# A nanobody against a MADF domain-containing protein

## The starting interface

The starting design is a nanobody that lays its three binding loops (CDRs) and part of its framework against a largely helical face of a MADF domain-containing protein from Cucujiformia.

Target, possibly a single domain: MEWNDEQVLVLIDLFRERRHLWDSSDPNYKLKNKRHDSLMEIAVSFGIERLEIERKWKNLTSHFWREKKKENETKTTGSGADEPYTSKWFAYQPMMFLGDKNEPRNTQDSGQRKQEVSL

Starting nanobody: QVQLVESGGGLVQAGGSLRLSCAASGNIYEPLMWGWYRQTPGSQRELVATIVLRRDDDAGNTNYVDSVKGRFTISGDNAKNTVYLQMSSLKPEDTAVYYCNLIAKDSESGRTTAYWGQGTQVTVSS

Numbering runs sequentially along each chain rather than following an antibody scheme. All structures and outcomes here come from computation, not from experiment.

The nanobody's CDR2 meets target Glu6 and Gln7, while CDR1 touches Gln7 and Phe46. CDR3 covers target Val10, Leu14 and Ser45 and pairs with Glu17 and Glu41. Each variant is built on the running best and compared with it, beginning with this design. Replacements are always in the nanobody.

## CDR3 and the helical face

Problem: What does changing threonine 113 to leucine in CDR3 do?

Solution: The replacement is predicted to be harmless, with no gain. Neither side chain holds a steady target contact. Framework contacts with target Met1 and Phe46 drop away without evident cost, and Thr113 stays.

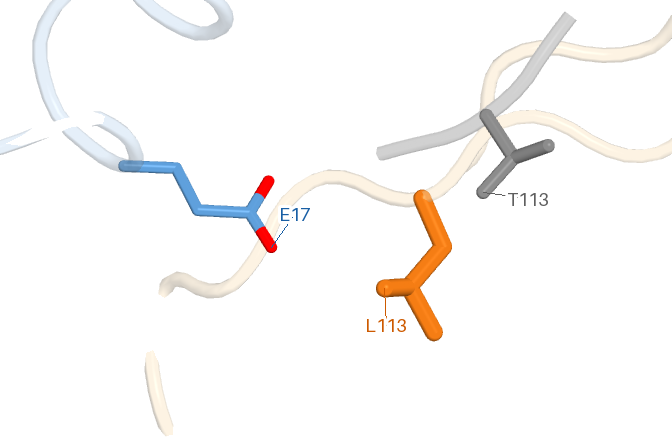
Threonine 113 to leucine near target Glu17, with the old side chain gray, the new one orange and target residues blue. Here and below, any dashes link polar atoms that lie close in one sampled model; the text counts only contacts that most of the models share.

Problem: How does isoleucine 103 to aspartate in CDR3 fare?

Solution: It is predicted to destabilize the complex. Ile103 rests against target Val10 and Ser45, and a charge probably suits this partly nonpolar patch poorly. The variant cannot be placed reliably, so its contacts are unknown.

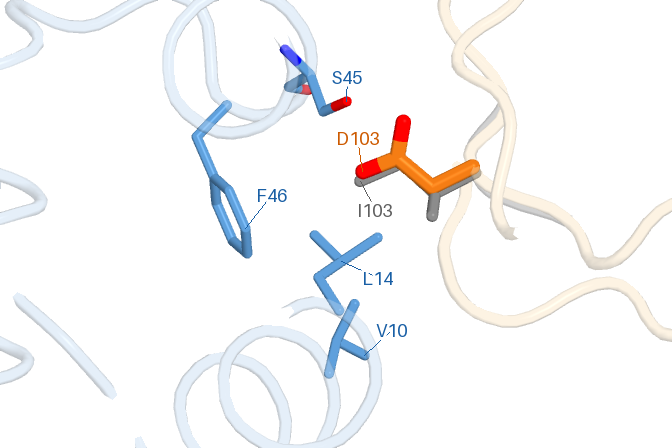
Isoleucine 103 to aspartate, overlaid on the earlier pose, with target Val10, Leu14, Ser45 and Phe46.

Problem: What follows from methionine 33 to glycine in CDR1 together with arginine 111 to glycine in CDR3?

Solution: The modelled interface deteriorates, and the pose is uncertain. Glycine can supply neither Met33's packing against target Gln7 and Phe46 nor Arg111's salt bridge to Glu41. Either loss could be responsible.

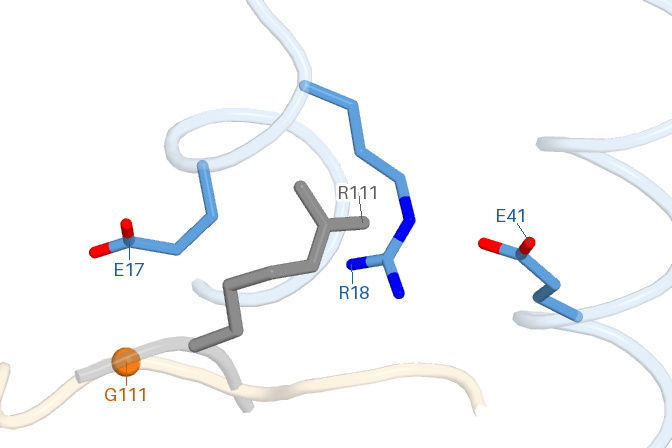
Arginine 111 to glycine, with target Glu17, Arg18 and Glu41.

## Around Glu6 and Val10

Problem: What happens on changing arginine 54 to asparagine in CDR2?

Solution: The predicted outcome is about the same, so Arg54 stays. Neutral asparagine cannot reproduce the salt bridge to target Glu6, but with no dependable pose, the contacts cannot explain the tolerance.

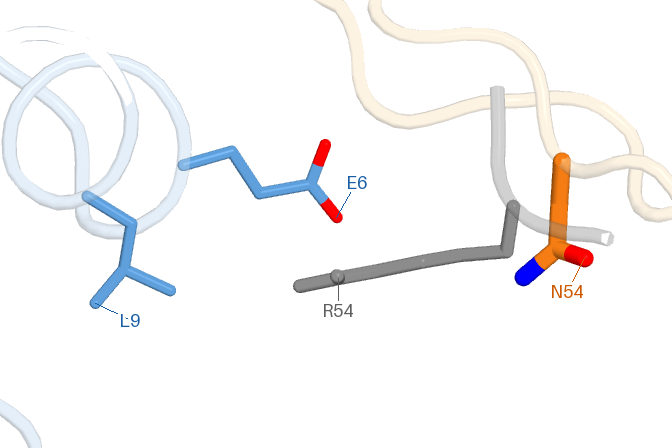
Arginine 54 to asparagine, with target Glu6 and Leu9.

Problem: And if arginine 54 to asparagine is combined with isoleucine 103 to alanine?

Solution: The pair is predicted to be harmful. Since Asn54 alone makes little difference, suspicion falls on Ala103, which is probably too small to cover target Val10 and Ser45. The pose is again unresolved.

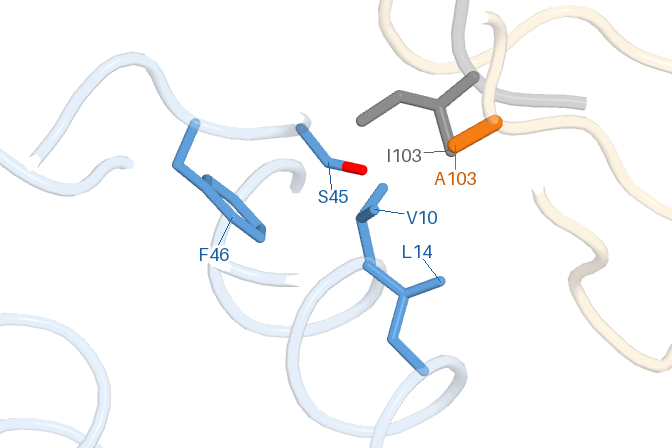
Isoleucine 103 to alanine, with target Val10, Leu14, Ser45 and Phe46.

Problem: What is the effect of leucine 32 to tyrosine in CDR1?

Solution: The modelled interface holds roughly level. Leu32 only grazes target Val10 and Asp13, and the variant's placement is too doubtful to show what the ring does.

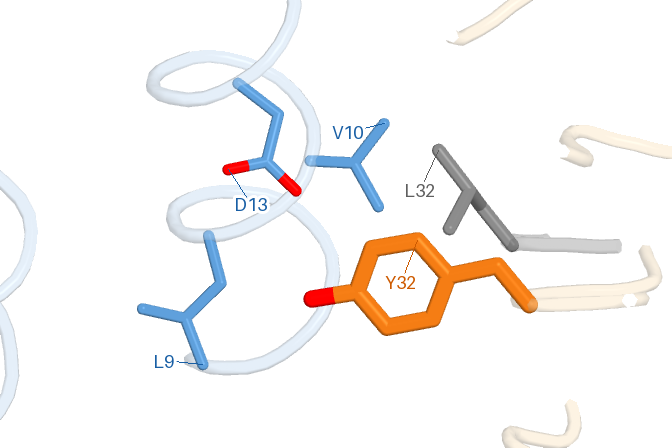
Leucine 32 to tyrosine, with target Leu9, Val10 and Asp13.

Problem: What about leucine 32 to tryptophan?

Solution: This too is predicted to be harmless, with an equally uncertain pose. Extra bulk apparently earns nothing beside target Val10, and the starting design remains the running best.

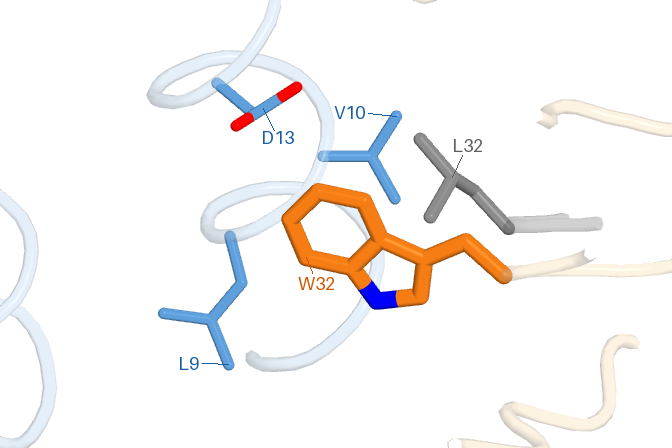
Leucine 32 to tryptophan, with target Leu9, Val10 and Asp13.

## From Glu17 to Gln7

Problem: How does threonine 112 to arginine in CDR3 affect the complex?

Solution: It is predicted to stabilize the complex greatly, and this variant becomes the running best. Thr112 touches target Leu14 and hydrogen-bonds to Glu17. Arg112 lies along Glu17 and forms a salt bridge with it, while its backbone bonds to Glu17 and Arg18. A long, positive side chain likely suits this acidic spot.

Elsewhere, nanobody Leu32 settles against target Val10, and Asn101 bonds to the backbone of target Ser45. Nanobody Lys69 loses its bridge to target Glu2, and Ile103 leaves Val10.

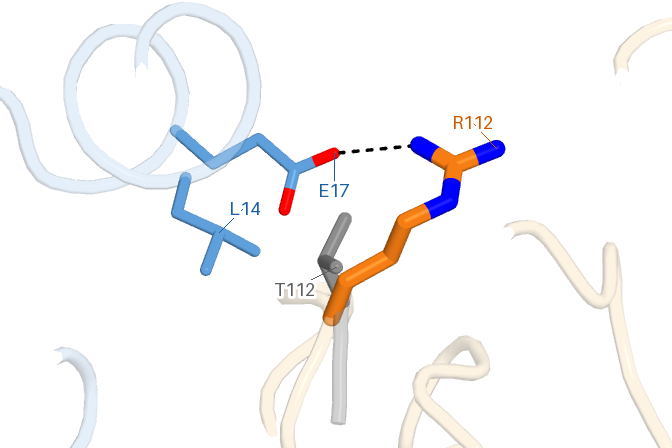
Threonine 112 to arginine, with target Leu14 and Glu17.

Problem: With Arg112 in place, what does threonine 50 to phenylalanine in CDR2 do?

Solution: The modelled interface deteriorates. The ring presses on target Asn4 and Gln7, replacing threonine's hydrogen bond to Gln7. Nanobody Asn61 and Asn63 lose their bonds to those residues, and Met33 leaves target Phe46, which suggests crowding.

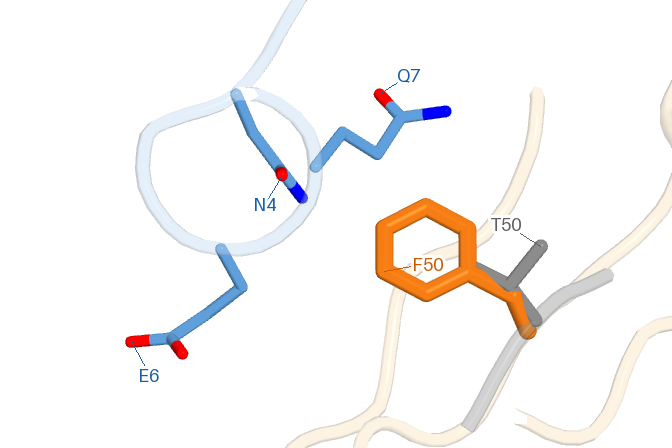
Threonine 50 to phenylalanine, with target Asn4, Glu6 and Gln7.

Problem: How does threonine 50 to serine compare?

Solution: It is predicted to be harmful, although the hydrogen bond to target Gln7 survives. Nanobody Met33 loses touch with target Val10, and Asn61 with Asn4. Threonine's methyl group may fill space that keeps these neighbours seated.

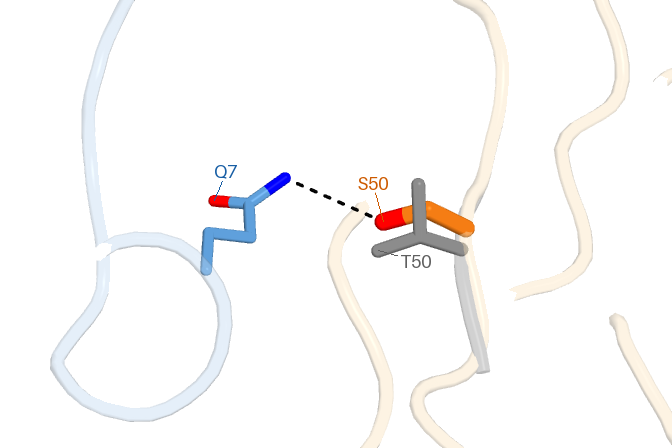
Threonine 50 to serine, with target Gln7.

Problem: What results from arginine 54 to lysine?

Solution: Lysine is predicted to destabilize the complex. In the running best, Arg54 bridges target Glu6 and Asp13 and bonds to the backbone of Leu9. Lys54 keeps only the Glu6 bridge, and nanobody Asn61 loses its contacts with target Asn4 and Glu6. Arginine's broad, forked tip seems to matter in this design.

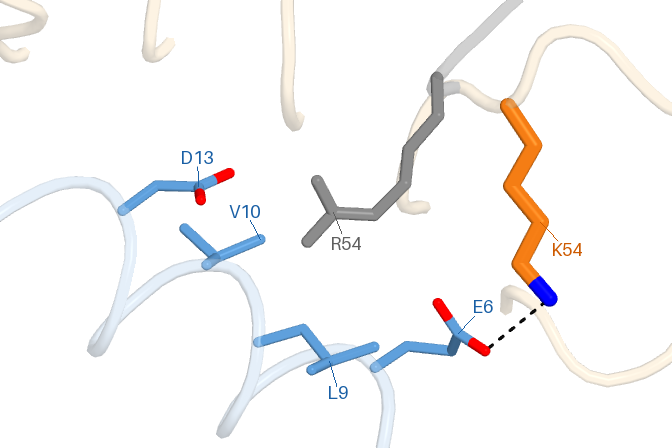
Arginine 54 to lysine, with target Glu6, Leu9, Val10 and Asp13.

Problem: What comes of valine 52 to tyrosine in CDR2 plus alanine 114 to threonine in CDR3?

Solution: The modelled interface deteriorates, and the nanobody docks differently. Position 52 moves from target Glu6 and Val10 to Gln7, and position 114 from Ser45 to Glu17. Added bulk at either site may force the shift.

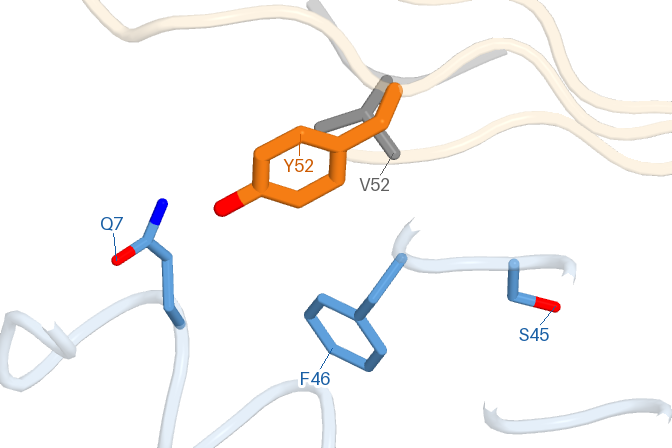
Valine 52 to tyrosine, with the old binder overlaid on the new pose, beside target Gln7, Ser45 and Phe46.

## Across the CDR loops

Problem: What does arginine 111 to tyrosine change?

Solution: It is predicted to be harmless but no better, so Arg111 stays. Both side chains lie against target Glu17 and Arg18. Tyrosine gives up the salt bridge to Glu41 but removes a positive charge beside Arg18, and these effects may cancel.

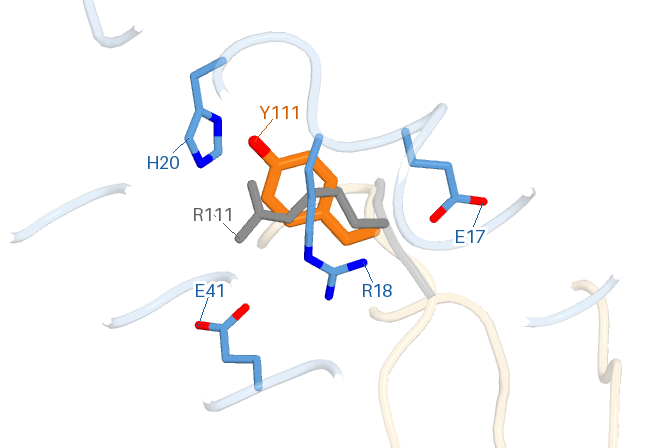
Arginine 111 to tyrosine, with target Glu17, Arg18, His20 and Glu41.

Problem: How do leucine 32 to methionine and alanine 114 to serine fare together?

Solution: The pair is predicted to be very harmful. Met32 keeps target Val10 and adds Asp13, while Ser114 touches Ser45 as alanine does. Nanobody Asn101 loses its bond to the Ser45 backbone, but the contacts hardly explain so large a drop, and neither replacement can be singled out.

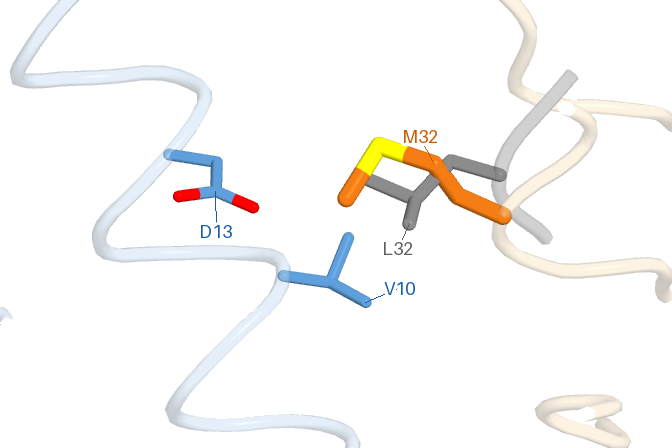
Leucine 32 to methionine, with target Val10 and Asp13.

Problem: What is the outcome of glycine 110 to tyrosine with alanine 114 to glycine, both in CDR3?

Solution: The modelled interface improves, and both replacements join the running best. Position 110 has no lasting target contact before or after. Gly114 exchanges alanine's packing on target Ser45 for a backbone hydrogen bond to it.

Nanobody Ile103 gains target Val10 and Phe46, and Arg112 gains Leu14, though Trp116 stops packing against Val44. Removing the methyl may let the loop lie closer, but Tyr110 could also contribute by shaping it.

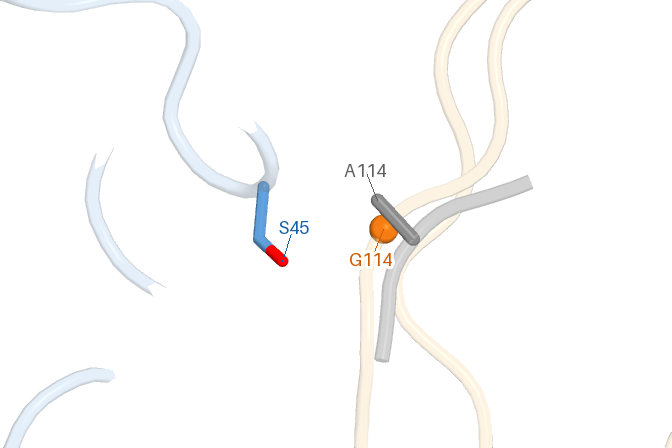
Alanine 114 to glycine, with target Ser45.

Problem: On this design, what does threonine 50 to valine do?

Solution: It is predicted to be helpful and is carried forward. Val50 packs against target Gln7 instead of hydrogen-bonding to it, and nanobody Asn63 shifts its packing from target Asn4 to Met1. Given the serine and phenylalanine results, a compact, branched shape seems to matter more than a hydroxyl.

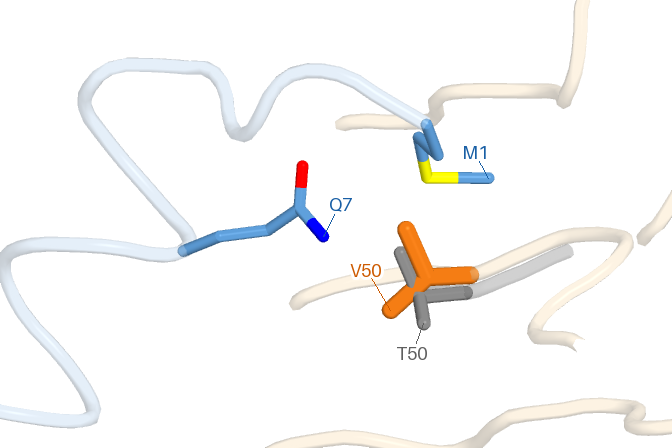
Threonine 50 to valine, with target Met1 and Gln7.

Problem: What is the effect of arginine 54 to tyrosine?

Solution: It is predicted to destabilize the complex severely, so Arg54 stays. Tyrosine merely brushes target Leu9 and Val10, losing the bridges to Glu6 and Asp13 and the bond to the Leu9 backbone. Asparagine's earlier tolerance may reflect a starting design in which Arg54 engages only Glu6.

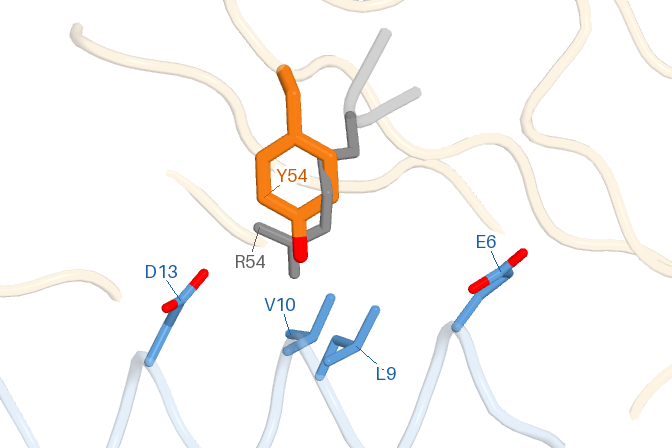
Arginine 54 to tyrosine, with target Glu6, Leu9, Val10 and Asp13.

## What the target asks of a binder

The best design overall carries Val50, Tyr110, Arg112 and Gly114. Its interface is confidently modelled and predicted to be far better than the starting one.

Final nanobody: QVQLVESGGGLVQAGGSLRLSCAASGNIYEPLMWGWYRQTPGSQRELVAVIVLRRDDDAGNTNYVDSVKGRFTISGDNAKNTVYLQMSSLKPEDTAVYYCNLIAKDSESYRRTGYWGQGTQVTVSS

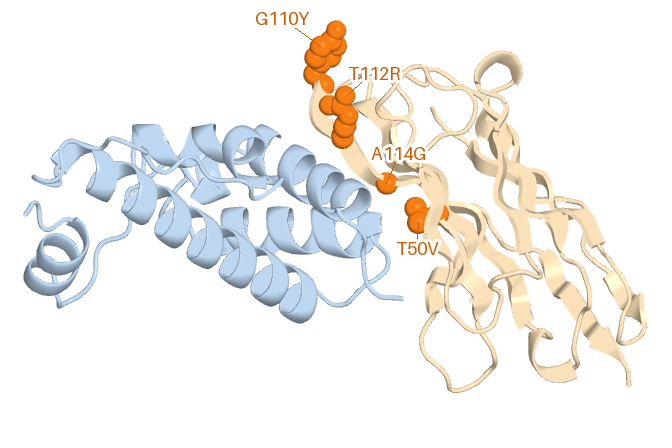
The final complex, with the target pale blue, the nanobody pale orange and the side chains that differ from the start as orange spheres.

The predictions favor arginines facing the target's acidic residues: nanobody Arg112 at Glu17, and Arg54 between Glu6 and Asp13. Between these anchors they favor nonpolar packing, with Ile103 over target Val10 and Phe46 and compact Val50 against Gln7. Nanobody Met33 and Val52 also cover Val10, though neither is tested alone. Gly114 beside target Ser45 is favored in company with Tyr110.

The predictions argue against aspartate, and probably alanine, at nanobody position 103, and against serine or phenylalanine at 50. Once Arg54 spans both acids, lysine and tyrosine are poor substitutes. Side chains larger than alanine at 114 deserve caution, although they appear only in paired replacements.